# Side-chain substitutions in a minibinder for Can f 6

A tyrosine lies among valines and polar side chains on the strands of Can f 6.0101, a lipocalin allergen of the dog. This protein is the target for a series of variants of an 83-residue helical minibinder. Every structure and every verdict on binding here comes from computation, not from experiment.

Target sequence: HEEENDVVKGNFDISKISGDWYSILLASDIKEKIEENGSMRVFVKDIEVLSNSSLIFTMHTKVNGKCTKISLICNKTEKDGEYDVVHDGYNLFRIIETAYEDYIIFHLNNVNQEQEFQLMELYGRKPDVSPKVKEKFVRYCQGMEIPKENILDLTQVDRCLQARQSEAAQVSSAE

Starting binder: MTRKQKRLLEKEKPIAEKEKKRLRKFKKEMGDPDVAKLVEEFIAQLDAAIDHIEKSEDEAGAAKEFFELLAYIRVTAAKIPAQ

Each step modifies the template, meaning the best design so far, and is judged against it. Residues belong to the binder unless marked as the target's.

## Step 1: I15->N

I15->N, in helix 1, is predicted to bind more weakly. An amide replaces a hydrophobic side chain, but neither design can be placed reliably on the target, so contacts offer no explanation.

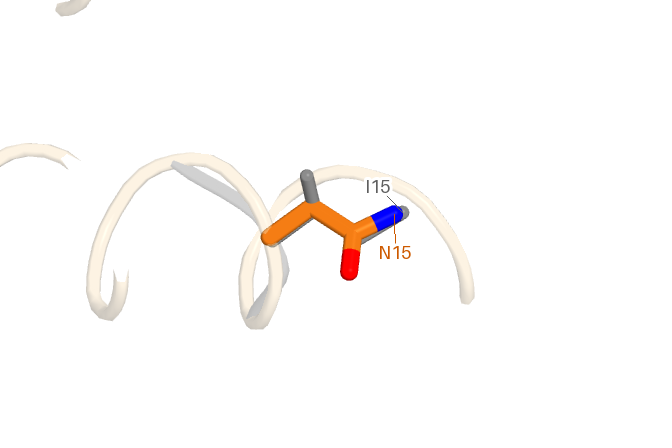
I15->N is shown with the old binder laid onto the new pose, old side chain gray and new orange, with no target residue (otherwise blue) near enough to draw. Only one of the repeated predictions is pictured each time, with dashes for its possible hydrogen bonds; a bond that most other predictions lack is treated as absent in the text.

## Step 2: A60->P

A60->P, in helix 3, gives a poorer predicted binder. Proline restricts the backbone and may disturb the helix, though the binding position remains uncertain.

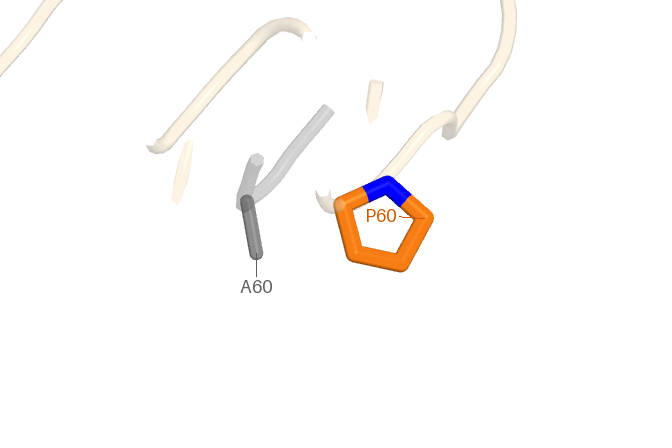
A60->P is overlaid in the new pose, with no target residue nearby.

## Step 3: R74->I

With R74->I in helix 3, the design is predicted to bind more weakly. Trading the charge for a branched hydrocarbon yields no dependable pose, and the starting design remains the template.

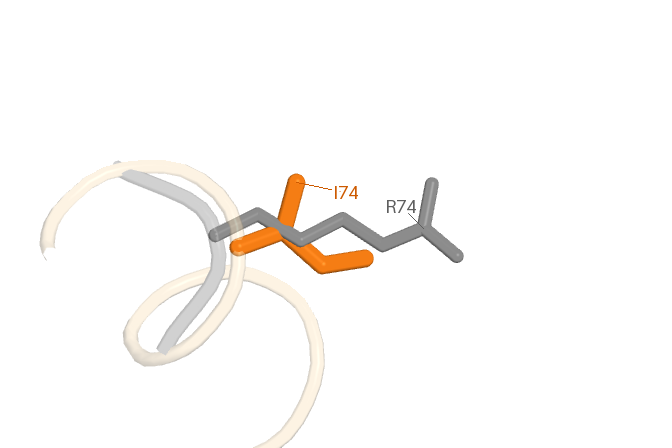
R74->I is overlaid in the new pose, with no target residue in range.

## Step 4: R74->M

R74->M is predicted to bind far more tightly and becomes the template. The binder now has a well-defined pose, with M74 resting against target D84. Unbranched methionine may fit this strand better than isoleucine does, but without a pose for the earlier designs the cause is uncertain.

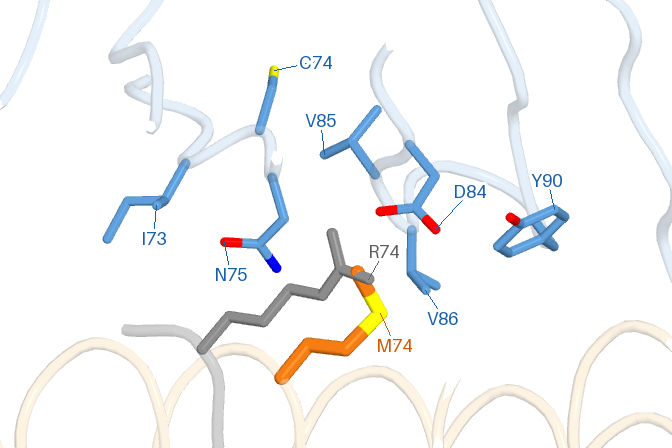
R74->M is shown with target I73, N75, D84, V85 and V86.

## Step 5: R3->K, E12->Y and K64->D

Together, R3->K, E12->Y and K64->D make a far better predicted binder, and all are carried forward. Position 3 has no lasting contact in either form. Further along helix 1, Y12 meets target V111 and hydrogen bonds to the backbone of target Q113, where E12 had no steady partner. In helix 3, D64 hydrogen bonds to target Q113, which K64 only leaned against.

An aromatic ring plausibly suits the valine better than a carboxylate does, but no single substitution can take the credit.

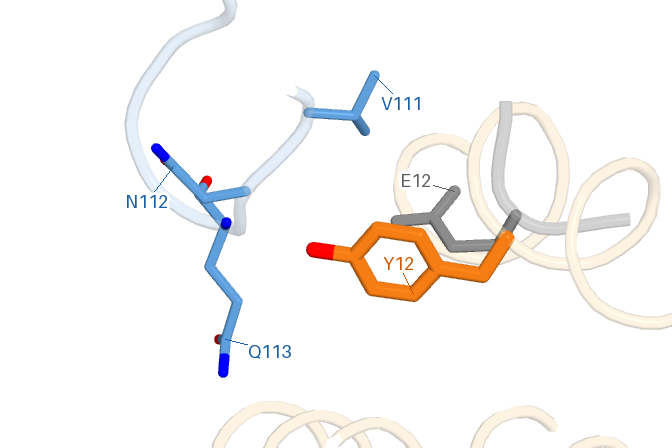
E12->Y is shown with target V111, N112 and Q113.

## Step 6: A77->N

A77->N, in helix 3, is predicted to bind far more weakly. A77 grazes target N52, whereas N77 holds no contact, and hydrogen bonds from R22 and A60 to the target disappear. So small a local contact hardly explains the loss; asparagine's low helix propensity may contribute.

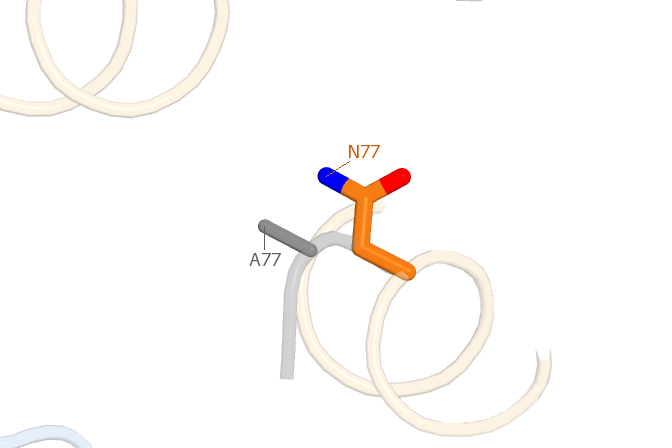
A77->N appears with no target residue close enough to draw.

## Step 7: K18->M, A60->S and F67->Y

Combining K18->M, A60->S and F67->Y produces a far poorer predicted binder. Position 18 shifts from target T77 to target Y90, and S60 adds a hydrogen bond to target Q113. Y67 keeps the ring on target G89 and Y90 while reaching target V86 and the backbone of target V111. M74 loses its backbone bond to target N75, but the contacts are mostly gains and leave the result unexplained.

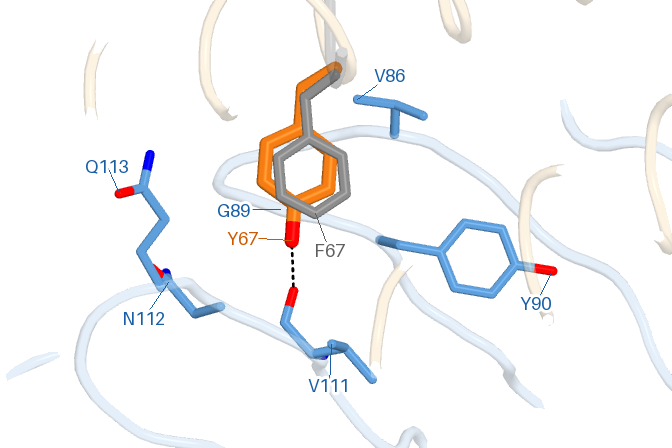
F67->Y is shown with target V86, G89, Y90 and V111.

## Step 8: I15->Y

The I15->Y variant is predicted to bind far more weakly. In the template, I15 nestles against target Y90 and V111; with tyrosine, the binder has no reliable pose. The larger ring probably crowds this hydrophobic patch.

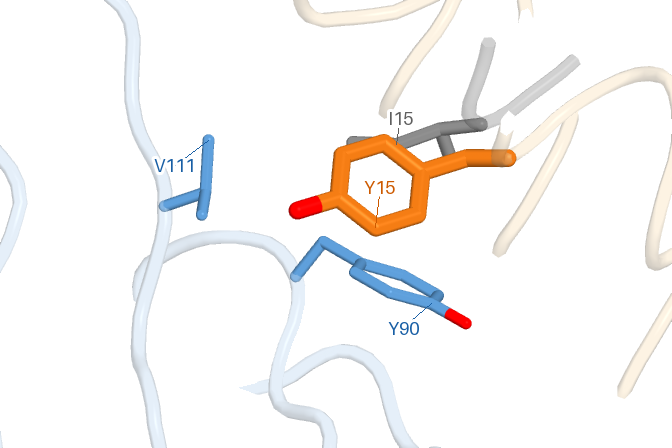
I15->Y is shown with target Y90 and V111.

## Step 9: K11->F, F67->S and L70->W

A far poorer predicted binder results from K11->F, F67->S and L70->W. In the template, K11 lies on target V111, F67 on target G89 and Y90, and L70 on target V86. The variant cannot be placed with confidence, perhaps because removing one ring and adding others spoils the fit.

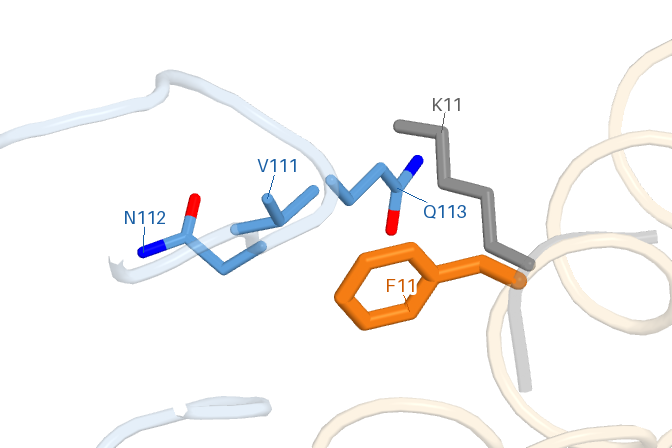
K11->F is overlaid in the new pose beside target V111, N112 and Q113.

## Step 10: K28->E

K28->E leaves predicted binding about the same and is not kept. Although some contacts shift elsewhere, neither side chain at this helix 1 position engages the target, which likely explains why charge reversal is tolerated.

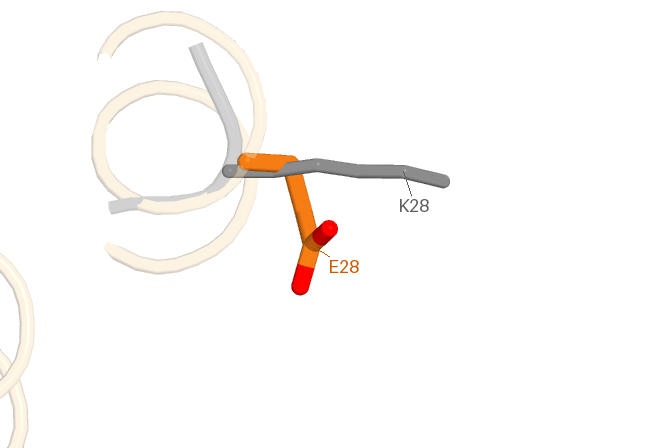
K28->E appears without any nearby target residue.

## Step 11: K11->L, A63->Y and K79->M

Predicted binding is essentially unchanged by K11->L, A63->Y and K79->M, so the template stands. The positions keep their respective partners, target V111, Q113 and I73, and L11 also reaches target E116. Leucine and methionine can apparently stand in for lysine's hydrocarbon stem.

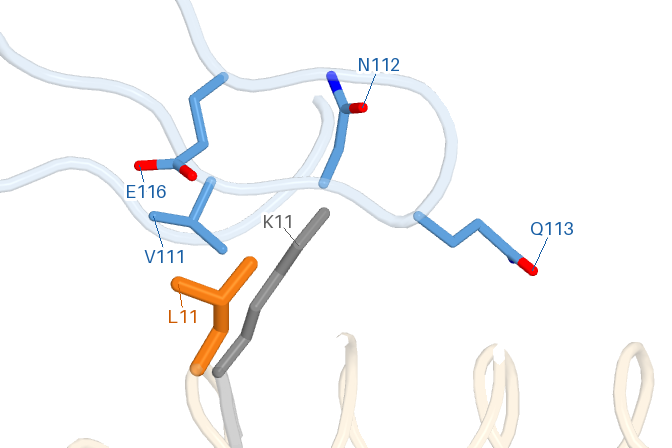
K11->L is shown with target V111, N112, Q113 and E116.

## Step 12: E59->F

E59->F, in helix 3, is predicted to bind more tightly and becomes the template. E59 has no steady contact, and F59 only brushes target Q113. Meanwhile K4 gains a hydrogen bond to the backbone of target E114, L8 moves from target Q113 to target E114 and Q115, and Y12 releases the backbone of target Q113. The benefit may be indirect, arising from this adjustment or from removing a negative charge near an acidic loop.

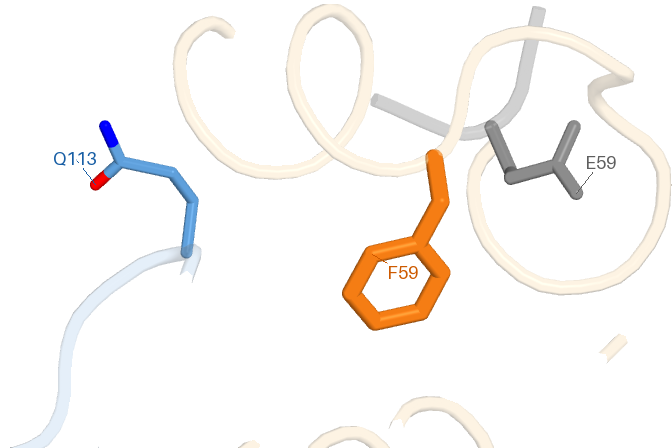
E59->F is shown with target Q113.

## Step 13: L8->H, K11->N and A71->L

With L8->H, K11->N and A71->L, the design is predicted to bind far more weakly. H8 exchanges packing against target E114 and Q115 for hydrogen bonds to that loop's backbone. N11 hydrogen bonds to target E116 in place of a salt bridge, and L71 stays on target V86. Lost packing, lost charge pairing or crowding at the valine could each contribute.

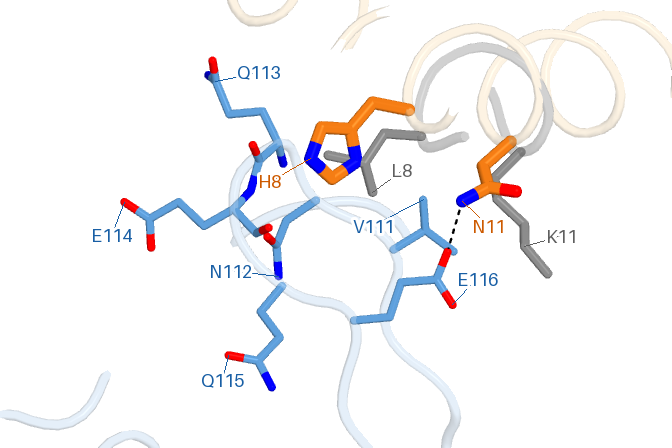
L8->H and K11->N are shown with target V111 through E116.

## Step 14: L70->V

L70->V gives an about equal predicted binder and is not adopted. Valine still reaches target V86, so a smaller hydrophobic residue seems sufficient, even though backbone hydrogen bonds further along helix 3 are lost.

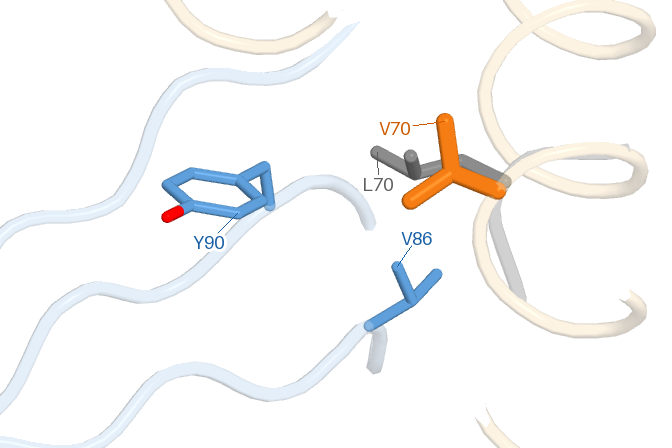
L70->V is shown with target V86 and Y90.

## Step 15: E10->K, M30->I and M74->T

E10->K, M30->I and M74->T make little difference to predicted binding, and the template is retained. Positions 10 and 30 remain outside the interface. T74 gives up methionine's packing against target D84 and V85, but touches target I73 and hydrogen bonds to target N75, which may compensate.

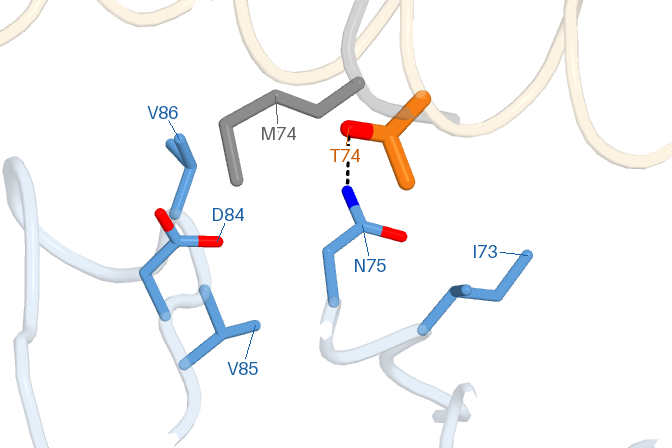
M74->T is shown with target I73, N75, D84, V85 and V86.

## Step 16: K18->L, A71->S and M74->R

The variant carrying K18->L, A71->S and M74->R is predicted to bind about as tightly as the template, which stays. L18 loses the hydrogen bond to target Y90, while S71 remains against target V86. R74 lies along target I73, N75 and D84, forming backbone hydrogen bonds and a salt bridge to the aspartate.

Arginine, the starting residue, can therefore fit here. Methionine's advantage in step 4 seems to depend on the surrounding sequence.

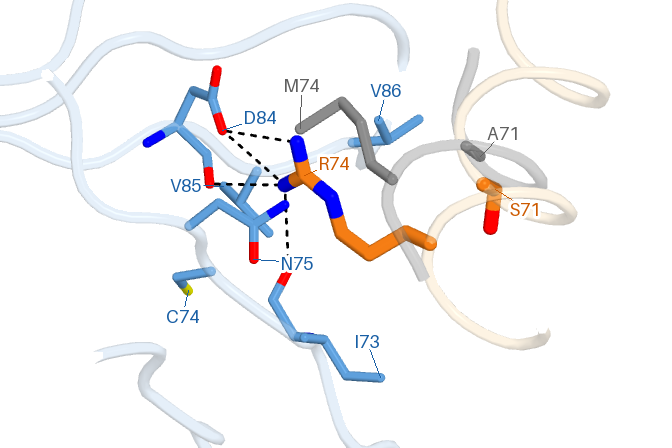
M74->R and A71->S are shown with target I73, N75, D84 and V86.

## Step 17: K4->L, R22->K and F67->T

K4->L, R22->K and F67->T yield a far poorer predicted binder. L4 loses the hydrogen bond to the backbone of target E114, whereas K22 preserves the salt bridge to target D84. T67 touches target G89 but no longer spans target Y90 and N112. The missing ring is a likely cause, though it is not tested alone.

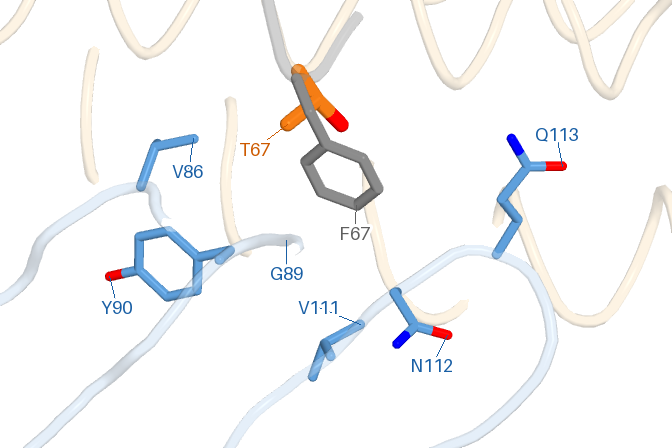
F67->T is shown with target V86, G89, Y90 and N112.

## Step 18: K25->E, M30->F and P81->Y

Predicted binding holds about level with K25->E, M30->F and P81->Y, and none is carried forward. None of the old residues has a steady contact, nor does F30. E25 approaches the like charge of target E78, while Y81, in a loop, settles against target N52. These effects may be small or may cancel.

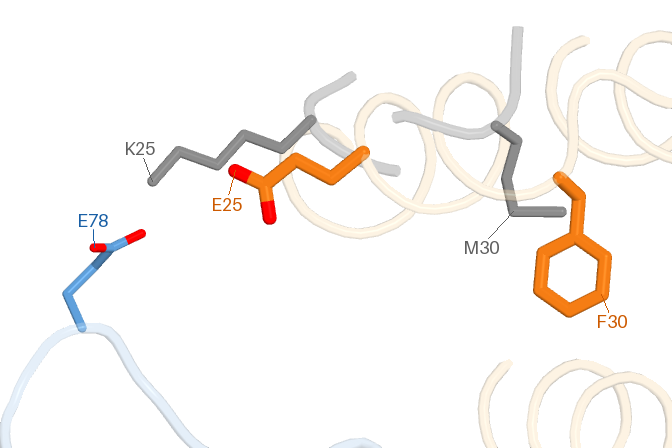
K25->E and M30->F are shown with target E78.

## Step 19: K4->G, K11->Y and A63->F

After K4->G, K11->Y and A63->F, the design is predicted to bind far more weakly. In the template, K4 bonds to the backbone of target E114, K11 pairs with target E116, and A63 touches target Q113; the variant has no trustworthy pose. Since step 11 tolerates a ring at 63 and an uncharged residue at 11, glycine's flexibility or tyrosine's bulk at 11 seems the likelier cause.

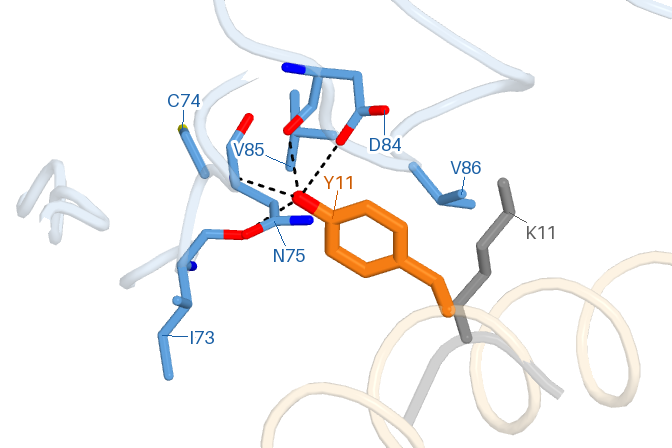
K11->Y is overlaid in the new pose beside target I73, N75, D84 and V86.

## The resulting design

The best predicted binder is the template from step 12. It carries R3->K, E12->Y, E59->F, K64->D and R74->M, has a confidently modelled interface, and is predicted to bind far more tightly than the start.

Final binder: MTKKQKRLLEKYKPIAEKEKKRLRKFKKEMGDPDVAKLVEEFIAQLDAAIDHIEKSEDFAGAADEFFELLAYIMVTAAKIPAQ

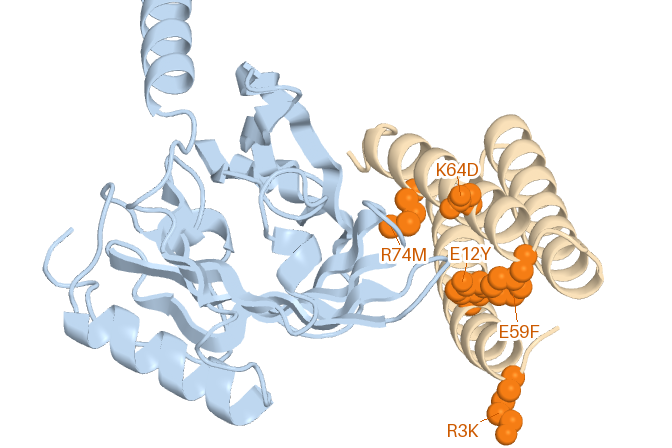
The final complex is shown with the target pale blue, the binder pale orange and side chains that differ from the start as orange spheres.

## What the target wants from a binder

The predictions favor a closely fitted hydrophobic center over target V86, G89, Y90 and V111. Helix 1 supplies tyrosine at 12 and isoleucine at 15. Helix 3 supplies phenylalanine at 67, leucine or valine at 70, and a small residue at 71. Beside target D84, methionine at 74 brings the largest predicted gain from a single substitution, although threonine and arginine are tolerated in later combinations.

Around this center, the favored design offers basic side chains: K4 to the backbone of target E114, K11 to target E116, K18 to target Y90 and R22 to target D84. L8, F59, A60, A63 and D64 line the target loop from Q113 to Q115.

The predictions argue against asparagine or tyrosine at 15 and asparagine at 77 and, in the starting sequence, against proline at 60 and isoleucine at 74. Replacing F67 or K4, or placing a ring at 11, also accompanies far weaker predicted binding, though that evidence comes only from combined substitutions.